Student: The target is a DUF7344 domain-containing protein from Natrinema.

Target sequence: MTHQDGASSEAQPVIDRSLAALSDPYRRSVCRYAMRTQTTRLDHAEIADYIVDRASPADDLDRRTVATELRHLHLPKLEDAGLLEYERDSGVVHADRERIADRLERLRATIAELQDVSIDR

Starting minibinder: SISEAARRFEELFREFRRLKEEGGDESEEAIEEVKKRFDEFASSLASSGESSSLAAALPDIYSLLMLAFS

Folding the sequences together gives this model.
Amino acid sequence: MTHQDGASSEAQPVIDRSLAALSDPYRRSVCRYAMRTQTTRLDHAEIADYIVDRASPADDLDRRTVATELRHLHLPKLEDAGLLEYERDSGVVHADRERIADRLERLRATIAELQDVSIDR
Amino acid sequence: SISEAARRFEELFREFRRLKEEGGDESEEAIEEVKKRFDEFASSLASSGESSSLAAALPDIYSLLMLAFS
């Protein structure tokens, strides 16, 4: 009787949460902003501005709506996935470029495994 | 197919990493050419109407990886 398929099973939930967190283009934009800035301490309003400023005019994004979704949906989901820390009361985001890069490398390896693609890790 | 897209992005990313590890004066122009080819392929994939969430995320995942090595 097999117990569990077990040795990598703890790593898989982290990968699954990271993949789910990065399934949304706004959440990917949060990570992009965090990796482009020189500081690790960010404000949710700056992130909202970044998203709106990169958007096509045809998207007709409302900055207040984007900021609200960041606060209540996207930043909490990214924090739950362990990609950043979010101080809800202040709107401050703490992001570590190396942690985000490490998670992206793990996702790359998982994608290669699932898509039968050889990678160099 | 998504396997073909992943293979193509992987090739581009490996070339990017190789150039970043080499360094040097001529590497910067070659790096920009790889980024250009990346952007062209990502745009062609988006125009094809591929709608799976993995296919939509794949260009950004590799773009973020390249940014991490910049």
């Amino acid at each position: 009787m097999t117990h569990q398929d077990g040795a990598s099973s703890e790593a898989q939930p982290v990968i699954d949460r990271s993949l789910a967190a990065l399934s949304d283009p706004y959440r990917r934009s949060v990570c992009r902003y965090a990796m482009r800035t020189q500081t690790t301490r960010l404000d949710h309003a700056e992130i909202a501005d970044y998203i709106v400023d990169r958007a096509s005019p045809a998207d007709d994004l409302d900055r207040r709506t984007v900021a609200t979704e960041l606060r209540h949906l996207h930043l909490p989901k990214l924090e739950d996935a362990g990609l950043l820390e979010y101080e809800r009361d202040s709107g401050v985001v703490h992001a570590d470029r190396e942690r985000i890069a490490d998670r992206l490398e793990r996702l790359r390896a998982t994608i290669a495994e699932l898509q039968d693609v050889s990678i160099d890790r | 197919s998504i396997s073909e897209a992943a293979r193509r992005f992987e090739e581009l990313f490996r070339e990017f990493r190789r150039l970043k590890e080499e360094g040097g004066d001529e590497s910067e122009e070659a790096i920009e050419e790889v980024k250009k080819r990346f952007d062209e392929f990502a745009s062609s994939l988006a125009s094809s109407g591929e709608s799976s969430s993995l296919a939509a995320a794949l260009p950004d995942i590799y773009s973020l990886l390249m940014l991490a090595f910049s």

Tutor: All structures and binding outcomes here come from predictions of the interface, not from measurements.

Student: With the starting binder as the template, what does E10→R + R14→F + L64→A do?

Tutor: Computed binding drops sharply, and the mutant has no reliable pose. In the template, E10 forms a salt bridge with target R108, R14 hydrogen-bonds to the backbone of target S118, and L64 rests against target C31, R32 and L104. Charge repulsion and lost packing are plausible causes.

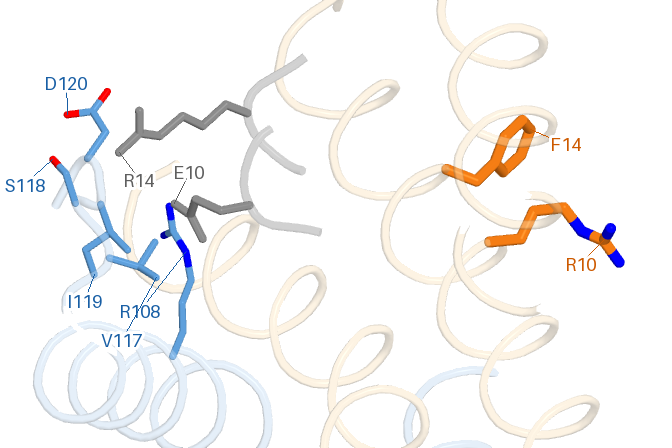
E10→R + R14→F overlaid on the template's pose near target R108, V117 and S118, with old side chains gray, new ones orange and target residues blue. Dashes in these pictures mark polar contacts in a single prediction; a bond that most other predictions lack is treated as absent in the text.

Student: What about I2→Q + A57→N + Y62→W?

Tutor: It scores far below the template. Originally, binder I2, A57 and Y62 touch target Q115, R28 and R108, respectively. The mutant cannot be placed confidently, so the damaging replacement is unclear.

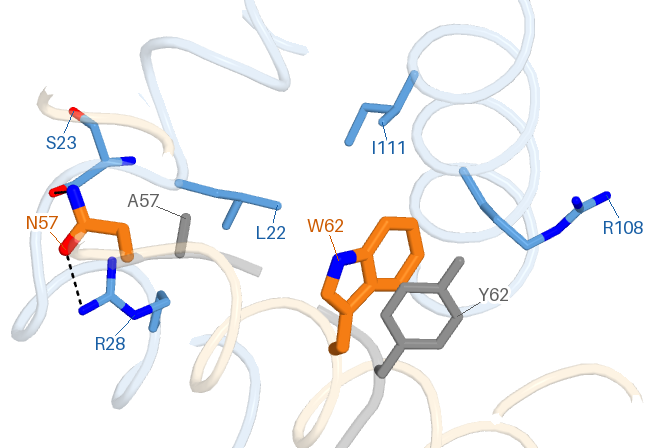
A57→N + Y62→W near target L22, R28 and R108.

Student: And R14→M + L65→F + F69→Q?

Tutor: Computed binding goes down. Like the leucine, F65 meets target L104 and R108, but it trades E105 for L107. M14 and Q69 only graze the target. The pose shifts and binder L64 loses target C31 and L104, perhaps to accommodate the ring.

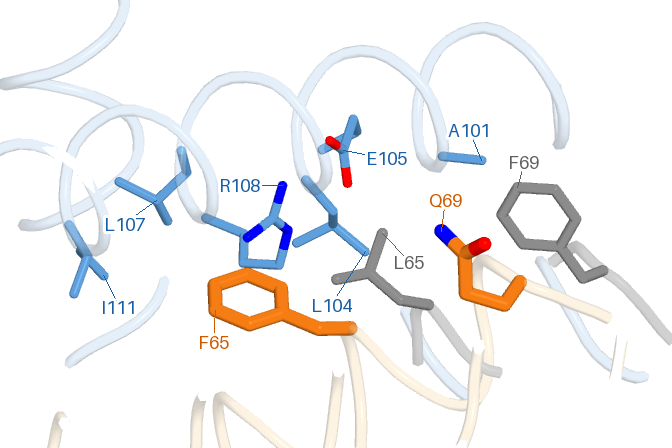
L65→F + F69→Q beside target L104, E105, L107 and R108.

Student: How does R14→G + L64→V fare?

Tutor: Computed binding is essentially unchanged, so the template stays. Glycine gives up the hydrogen bond to target S118 but removes a positive charge near target R108. V64 keeps target C31 and R32 and exchanges L104 for M35, while binder I61 picks up L104. These changes may offset one another.

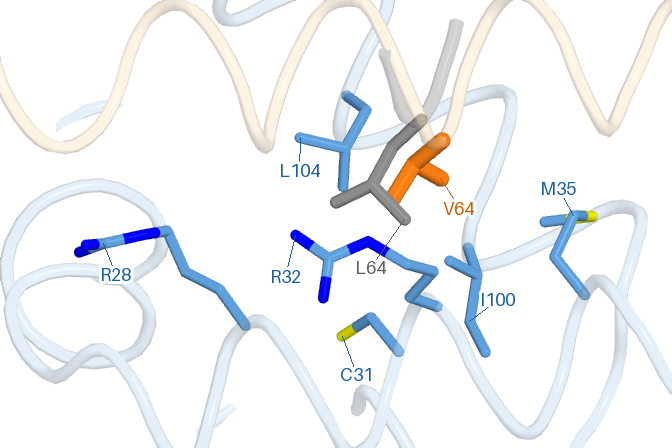
L64→V among target C31, R32, M35 and L104.

Student: What happens with R14→E + R17→Q + L58→F?

Tutor: There is a large fall in computed binding. Two positive charges near target R108 disappear, Q17 hydrogen-bonds to that arginine, and F58 touches target I111 as the leucine does. These contacts look reasonable and do not explain the loss.

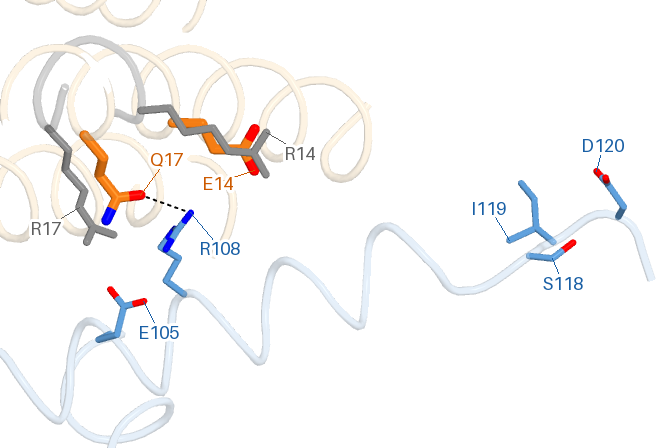
R14→E + R17→Q near target E105, R108 and S118.

Student: What about F13→E + D60→Q?

Tutor: This mutant scores far below the template, with no dependable pose. Binder F13 originally lies against target R108, and D60 forms salt bridges with target R28 and R32. Neutral glutamine cannot supply that charge pairing, though losing the ring may matter too.

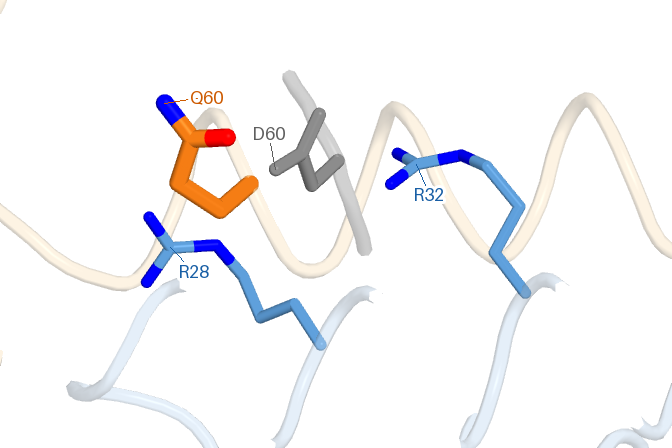
D60→Q beside target R28 and R32.

Student: And I2→S + E10→V + F13→S?

Tutor: Computed binding goes down steeply, and the placement is uncertain. The replacements remove the isoleucine against target Q115, along with both the acid and the ring that meet target R108. Stripping that arginine of partners is a likely contributor.

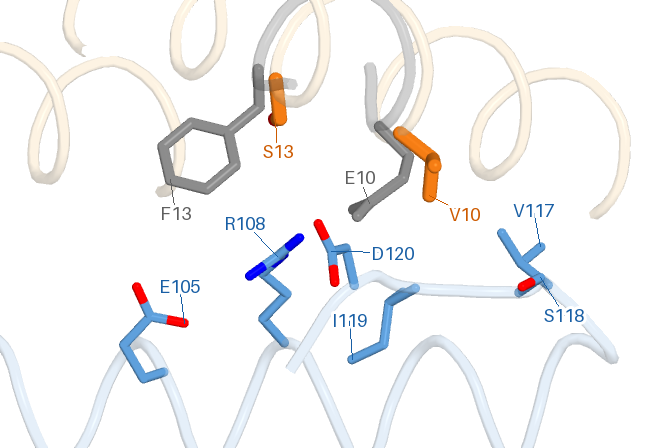
E10→V + F13→S overlaid on the template's pose near target E105, R108 and V117.

Student: What comes of A57→F + L64→I?

Tutor: Computed binding goes up, and this mutant becomes the template. Where alanine reaches only target R28, F57 also reaches L19 and L22. I64 retains the leucine's contacts with target C31, R32 and L104 and adds R28. Covering the target's two leucines with a ring plausibly helps, although neither replacement is tested alone.

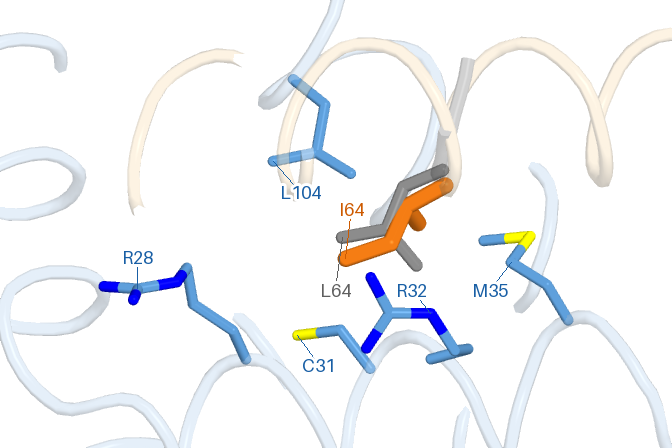
L64→I among target R28, C31, R32 and L104.

Student: How about E10→L + R17→S + L65→D?

Tutor: It scores far below the new template and lacks a trustworthy pose. The template's salt bridges from E10 to target R108 and from R17 to target E105 become impossible. Aspartate also puts a negative charge where L65 nestles against target L104, E105 and R108, which is probably costly to bury.

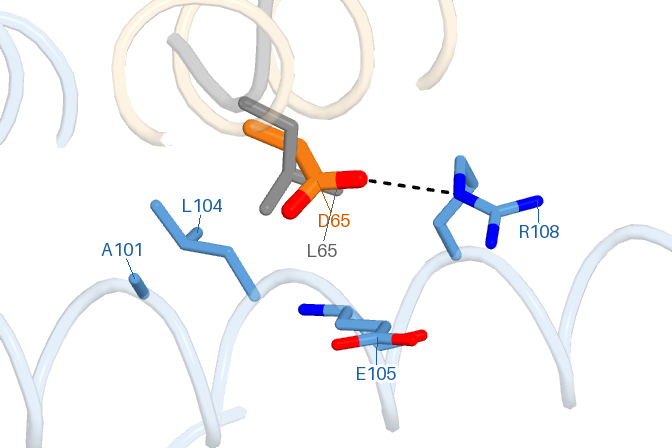
L65→D near target L104, E105 and R108.

Student: What does L54→I + D60→S + L65→M do?

Tutor: Computed binding falls a long way. S60 hydrogen-bonds to target R28 and R32 but loses the aspartate's salt bridges. M65 keeps target L104 and R108 while losing E105, and position 54 has no stable contact either way. This suggests that charge at 60 matters, without isolating it.

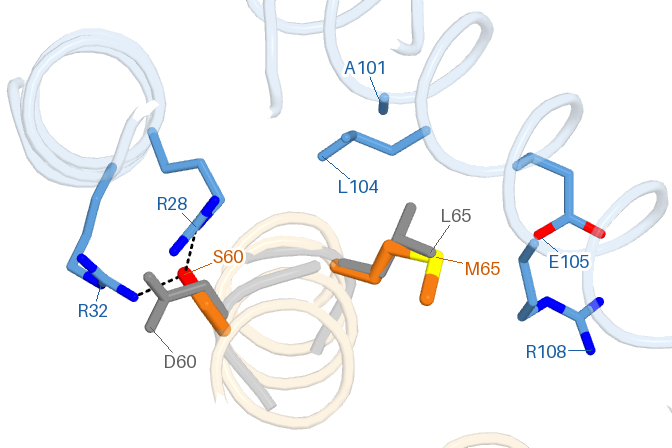
D60→S + L65→M with target R28, R32, L104 and R108.

Student: And L58→S + Y62→E + S63→Y?

Tutor: The prediction is far below the template's. Beforehand, L58 touches target I111, Y62 leans on target R108, and S63 hydrogen-bonds to target R32. Removing two large packing groups may be responsible, but the new pose is too uncertain to tell.

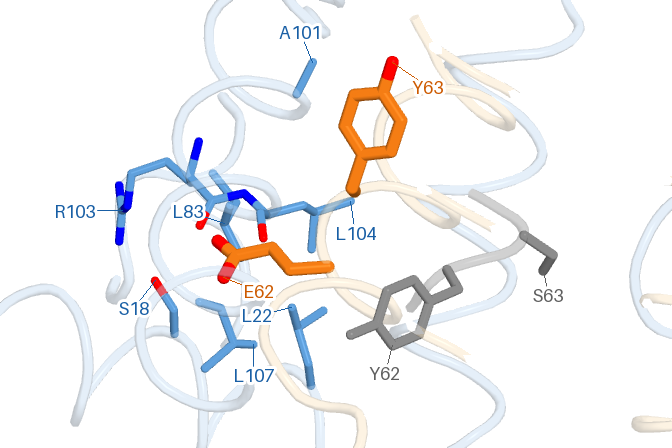
Y62→E + S63→Y overlaid on the template's pose, with target L22, L104 and L107 among the residues drawn.

Student: What about L58→S + S63→A + L65→E?

Tutor: Computed binding goes down heavily, and no convincing pose emerges. The leucines facing target I111 and L104 give way to polar residues, and alanine cannot keep the serine's hydrogen bond to target R32. Lost hydrophobic packing is a reasonable explanation.

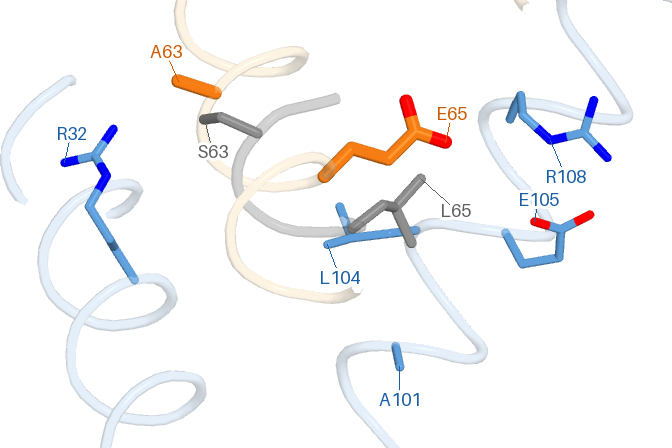
S63→A + L65→E near target R32, L104, E105 and R108.

Student: How does S51→M + F57→A + I64→M compare?

Tutor: It scores below the template. Alanine at 57 keeps target R28 but lets go of L19 and L22. M64 trades target R28 for M35, and binder loop position 51 makes no lasting contact before or after. The result fits a useful role for the ring at 57.

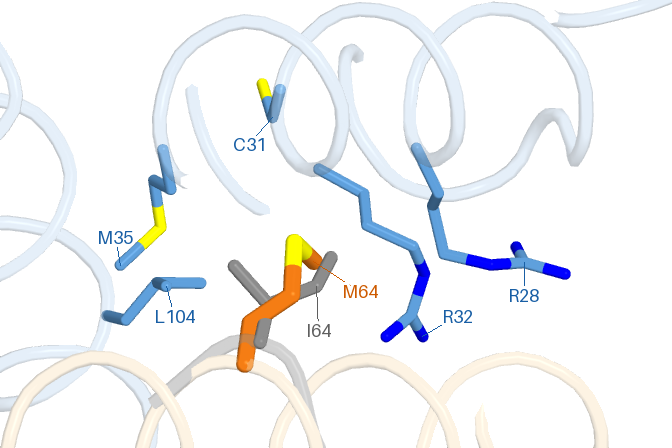
I64→M among target R28, C31, R32, M35 and L104.

Student: And F57→A + Y62→F + I64→L?

Tutor: Computed binding goes down here too. F62 meets target R108 just as tyrosine does. The other replacements restore starting residues, so position 57 again loses target L19 and L22, and position 64 loses target R28. That reduced packing seems the likelier cause.

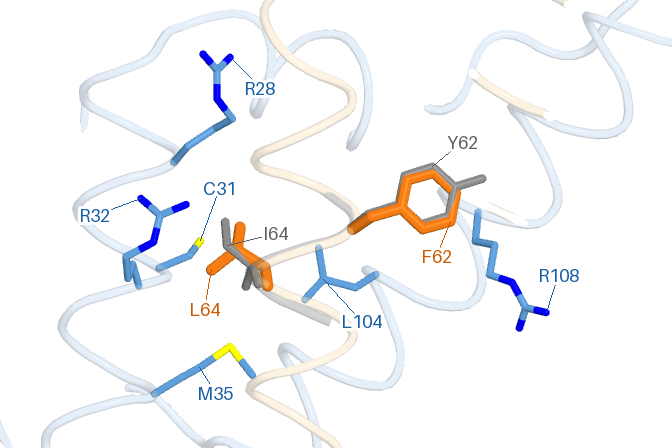
Y62→F + I64→L near target R28, R32, L104 and R108.

Student: What happens with A6→L + P59→V + L67→I?

Tutor: The mutant scores above the template and takes its place. Alanine at 6 only brushes target I111, whereas leucine settles against I111 and Q115. I67 keeps the same target partners, R32, M35 and R36. Position 59 has no steady contact, but removing a proline may favor its helix. Elsewhere, binder L58 loses target I111. The gain could reflect packing at 6, helix stability or both.

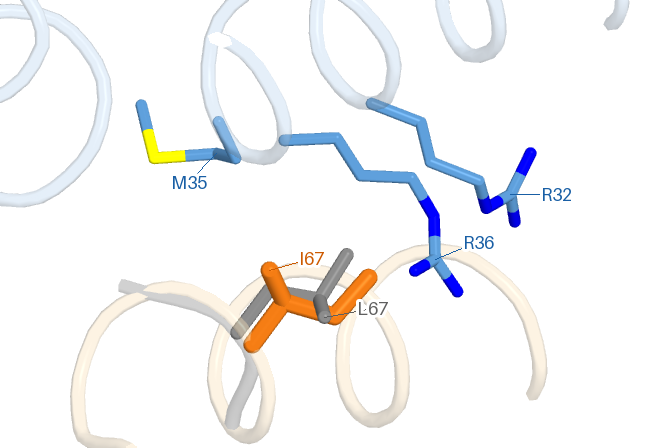
L67→I beside target R32, M35 and R36.

Student: What about F13→Y + I31→A + S51→M?

Tutor: Computed binding rises, so all three replacements enter the template. Y13 preserves the ring's contact with target R108 and adds packing and a hydrogen bond to target E105, a natural partner for a hydroxyl. Binder L58 regains target I111. Binder positions 31 and 51 make no persistent contact, so tyrosine is the most visible explanation, though an unproven one.

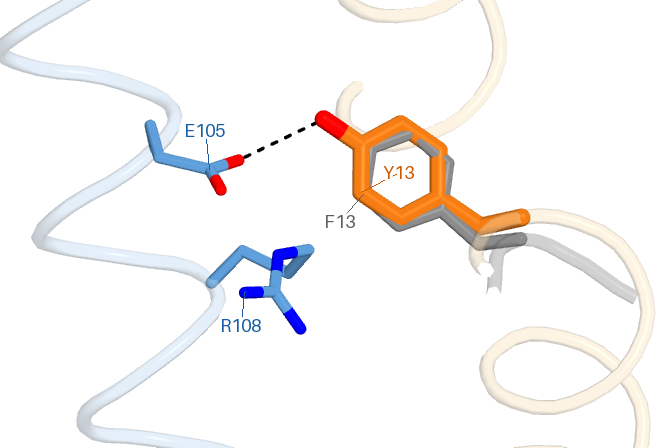
F13→Y beside target E105 and R108.

Student: How does A56→K + I64→T + A68→L fare?

Tutor: It scores below the template. T64 loses target R28 and C31 while gaining M35. L68 adds target A101 to the alanine's contact with M35, and position 56 still only skims target R28. A smaller, polar residue may suit position 64 poorly, and binder Y13 also loses its packing against target E105.

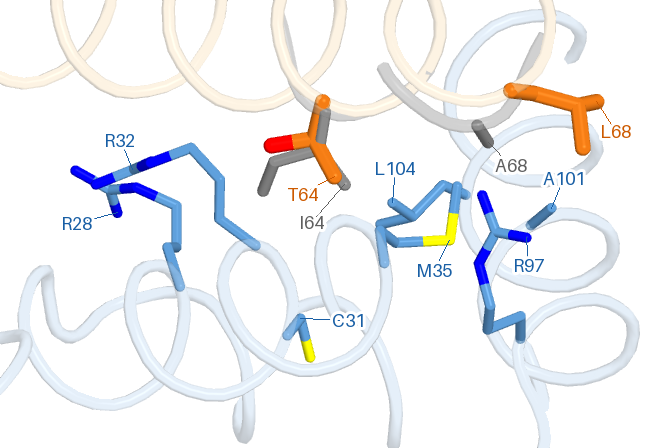
I64→T + A68→L near target C31, M35, A101 and L104.

Student: And D60→E + L65→Q?

Tutor: Computed binding drops greatly. E60 keeps the salt bridge to target R32 but loses the one to R28, suggesting that length matters as well as charge. Of the leucine's target partners A101, L104, E105 and R108, Q65 retains only L104. The hydrogen bond from binder Y13 to target E105 also disappears.

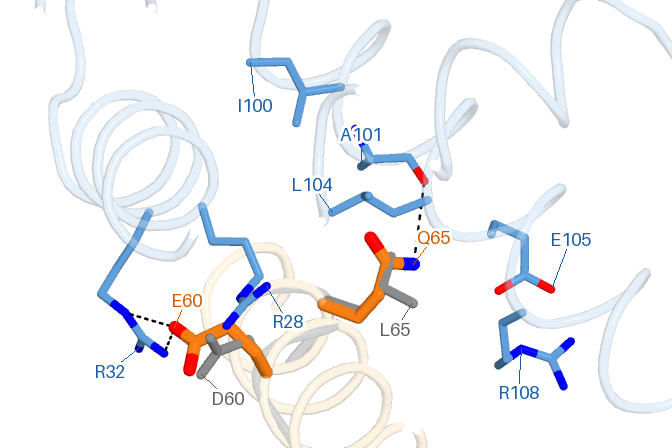
D60→E + L65→Q with target R28, R32, L104 and E105.

Student: Which design comes out best overall?

Tutor: The template carrying A6→L + F13→Y + I31→A + S51→M + A57→F + P59→V + L64→I + L67→I. Its computed binding is far above the starting binder's, and its interface is predicted with confidence.

Final sequence: SISEALRRFEELYREFRRLKEEGGDESEEAAEEVKKRFDEFASSLASSGEMSSLAAFLVDIYSILMIAFS

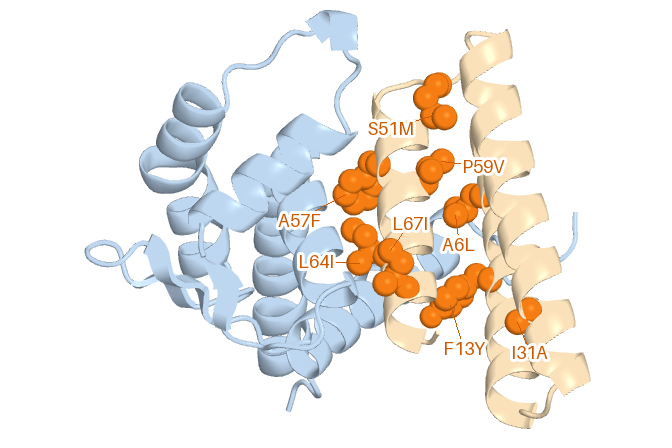
The final complex, with the target pale blue, the binder pale orange and side chains that differ from the start as orange spheres.

Student: What does this target want from a binder?

Tutor: The predictions favor a hydrophobic face on the binder's third helix. That means an aromatic F57 against target L19, L22, R28 and I111, an aliphatic I64 against target C31, R32 and L104, and L65 against target A101, L104, E105 and R108. Binder L58, Y62 and I67 extend that face toward target I111, R108 and M35, respectively. On the first helix, L6 covers target I111 and Q115.

They also favor matched polar partners around this packing: a short acid, D60, for target R28 and R32, E10 for target R108, and Y13 and R17 for target E105.

Mutants that put polar residues at 65, alter D60 or E10, or remove the ring at 13 or 57 all have lower computed binding. Those replacements always come with others, so their individual costs are inferred, but the predictions favor avoiding them.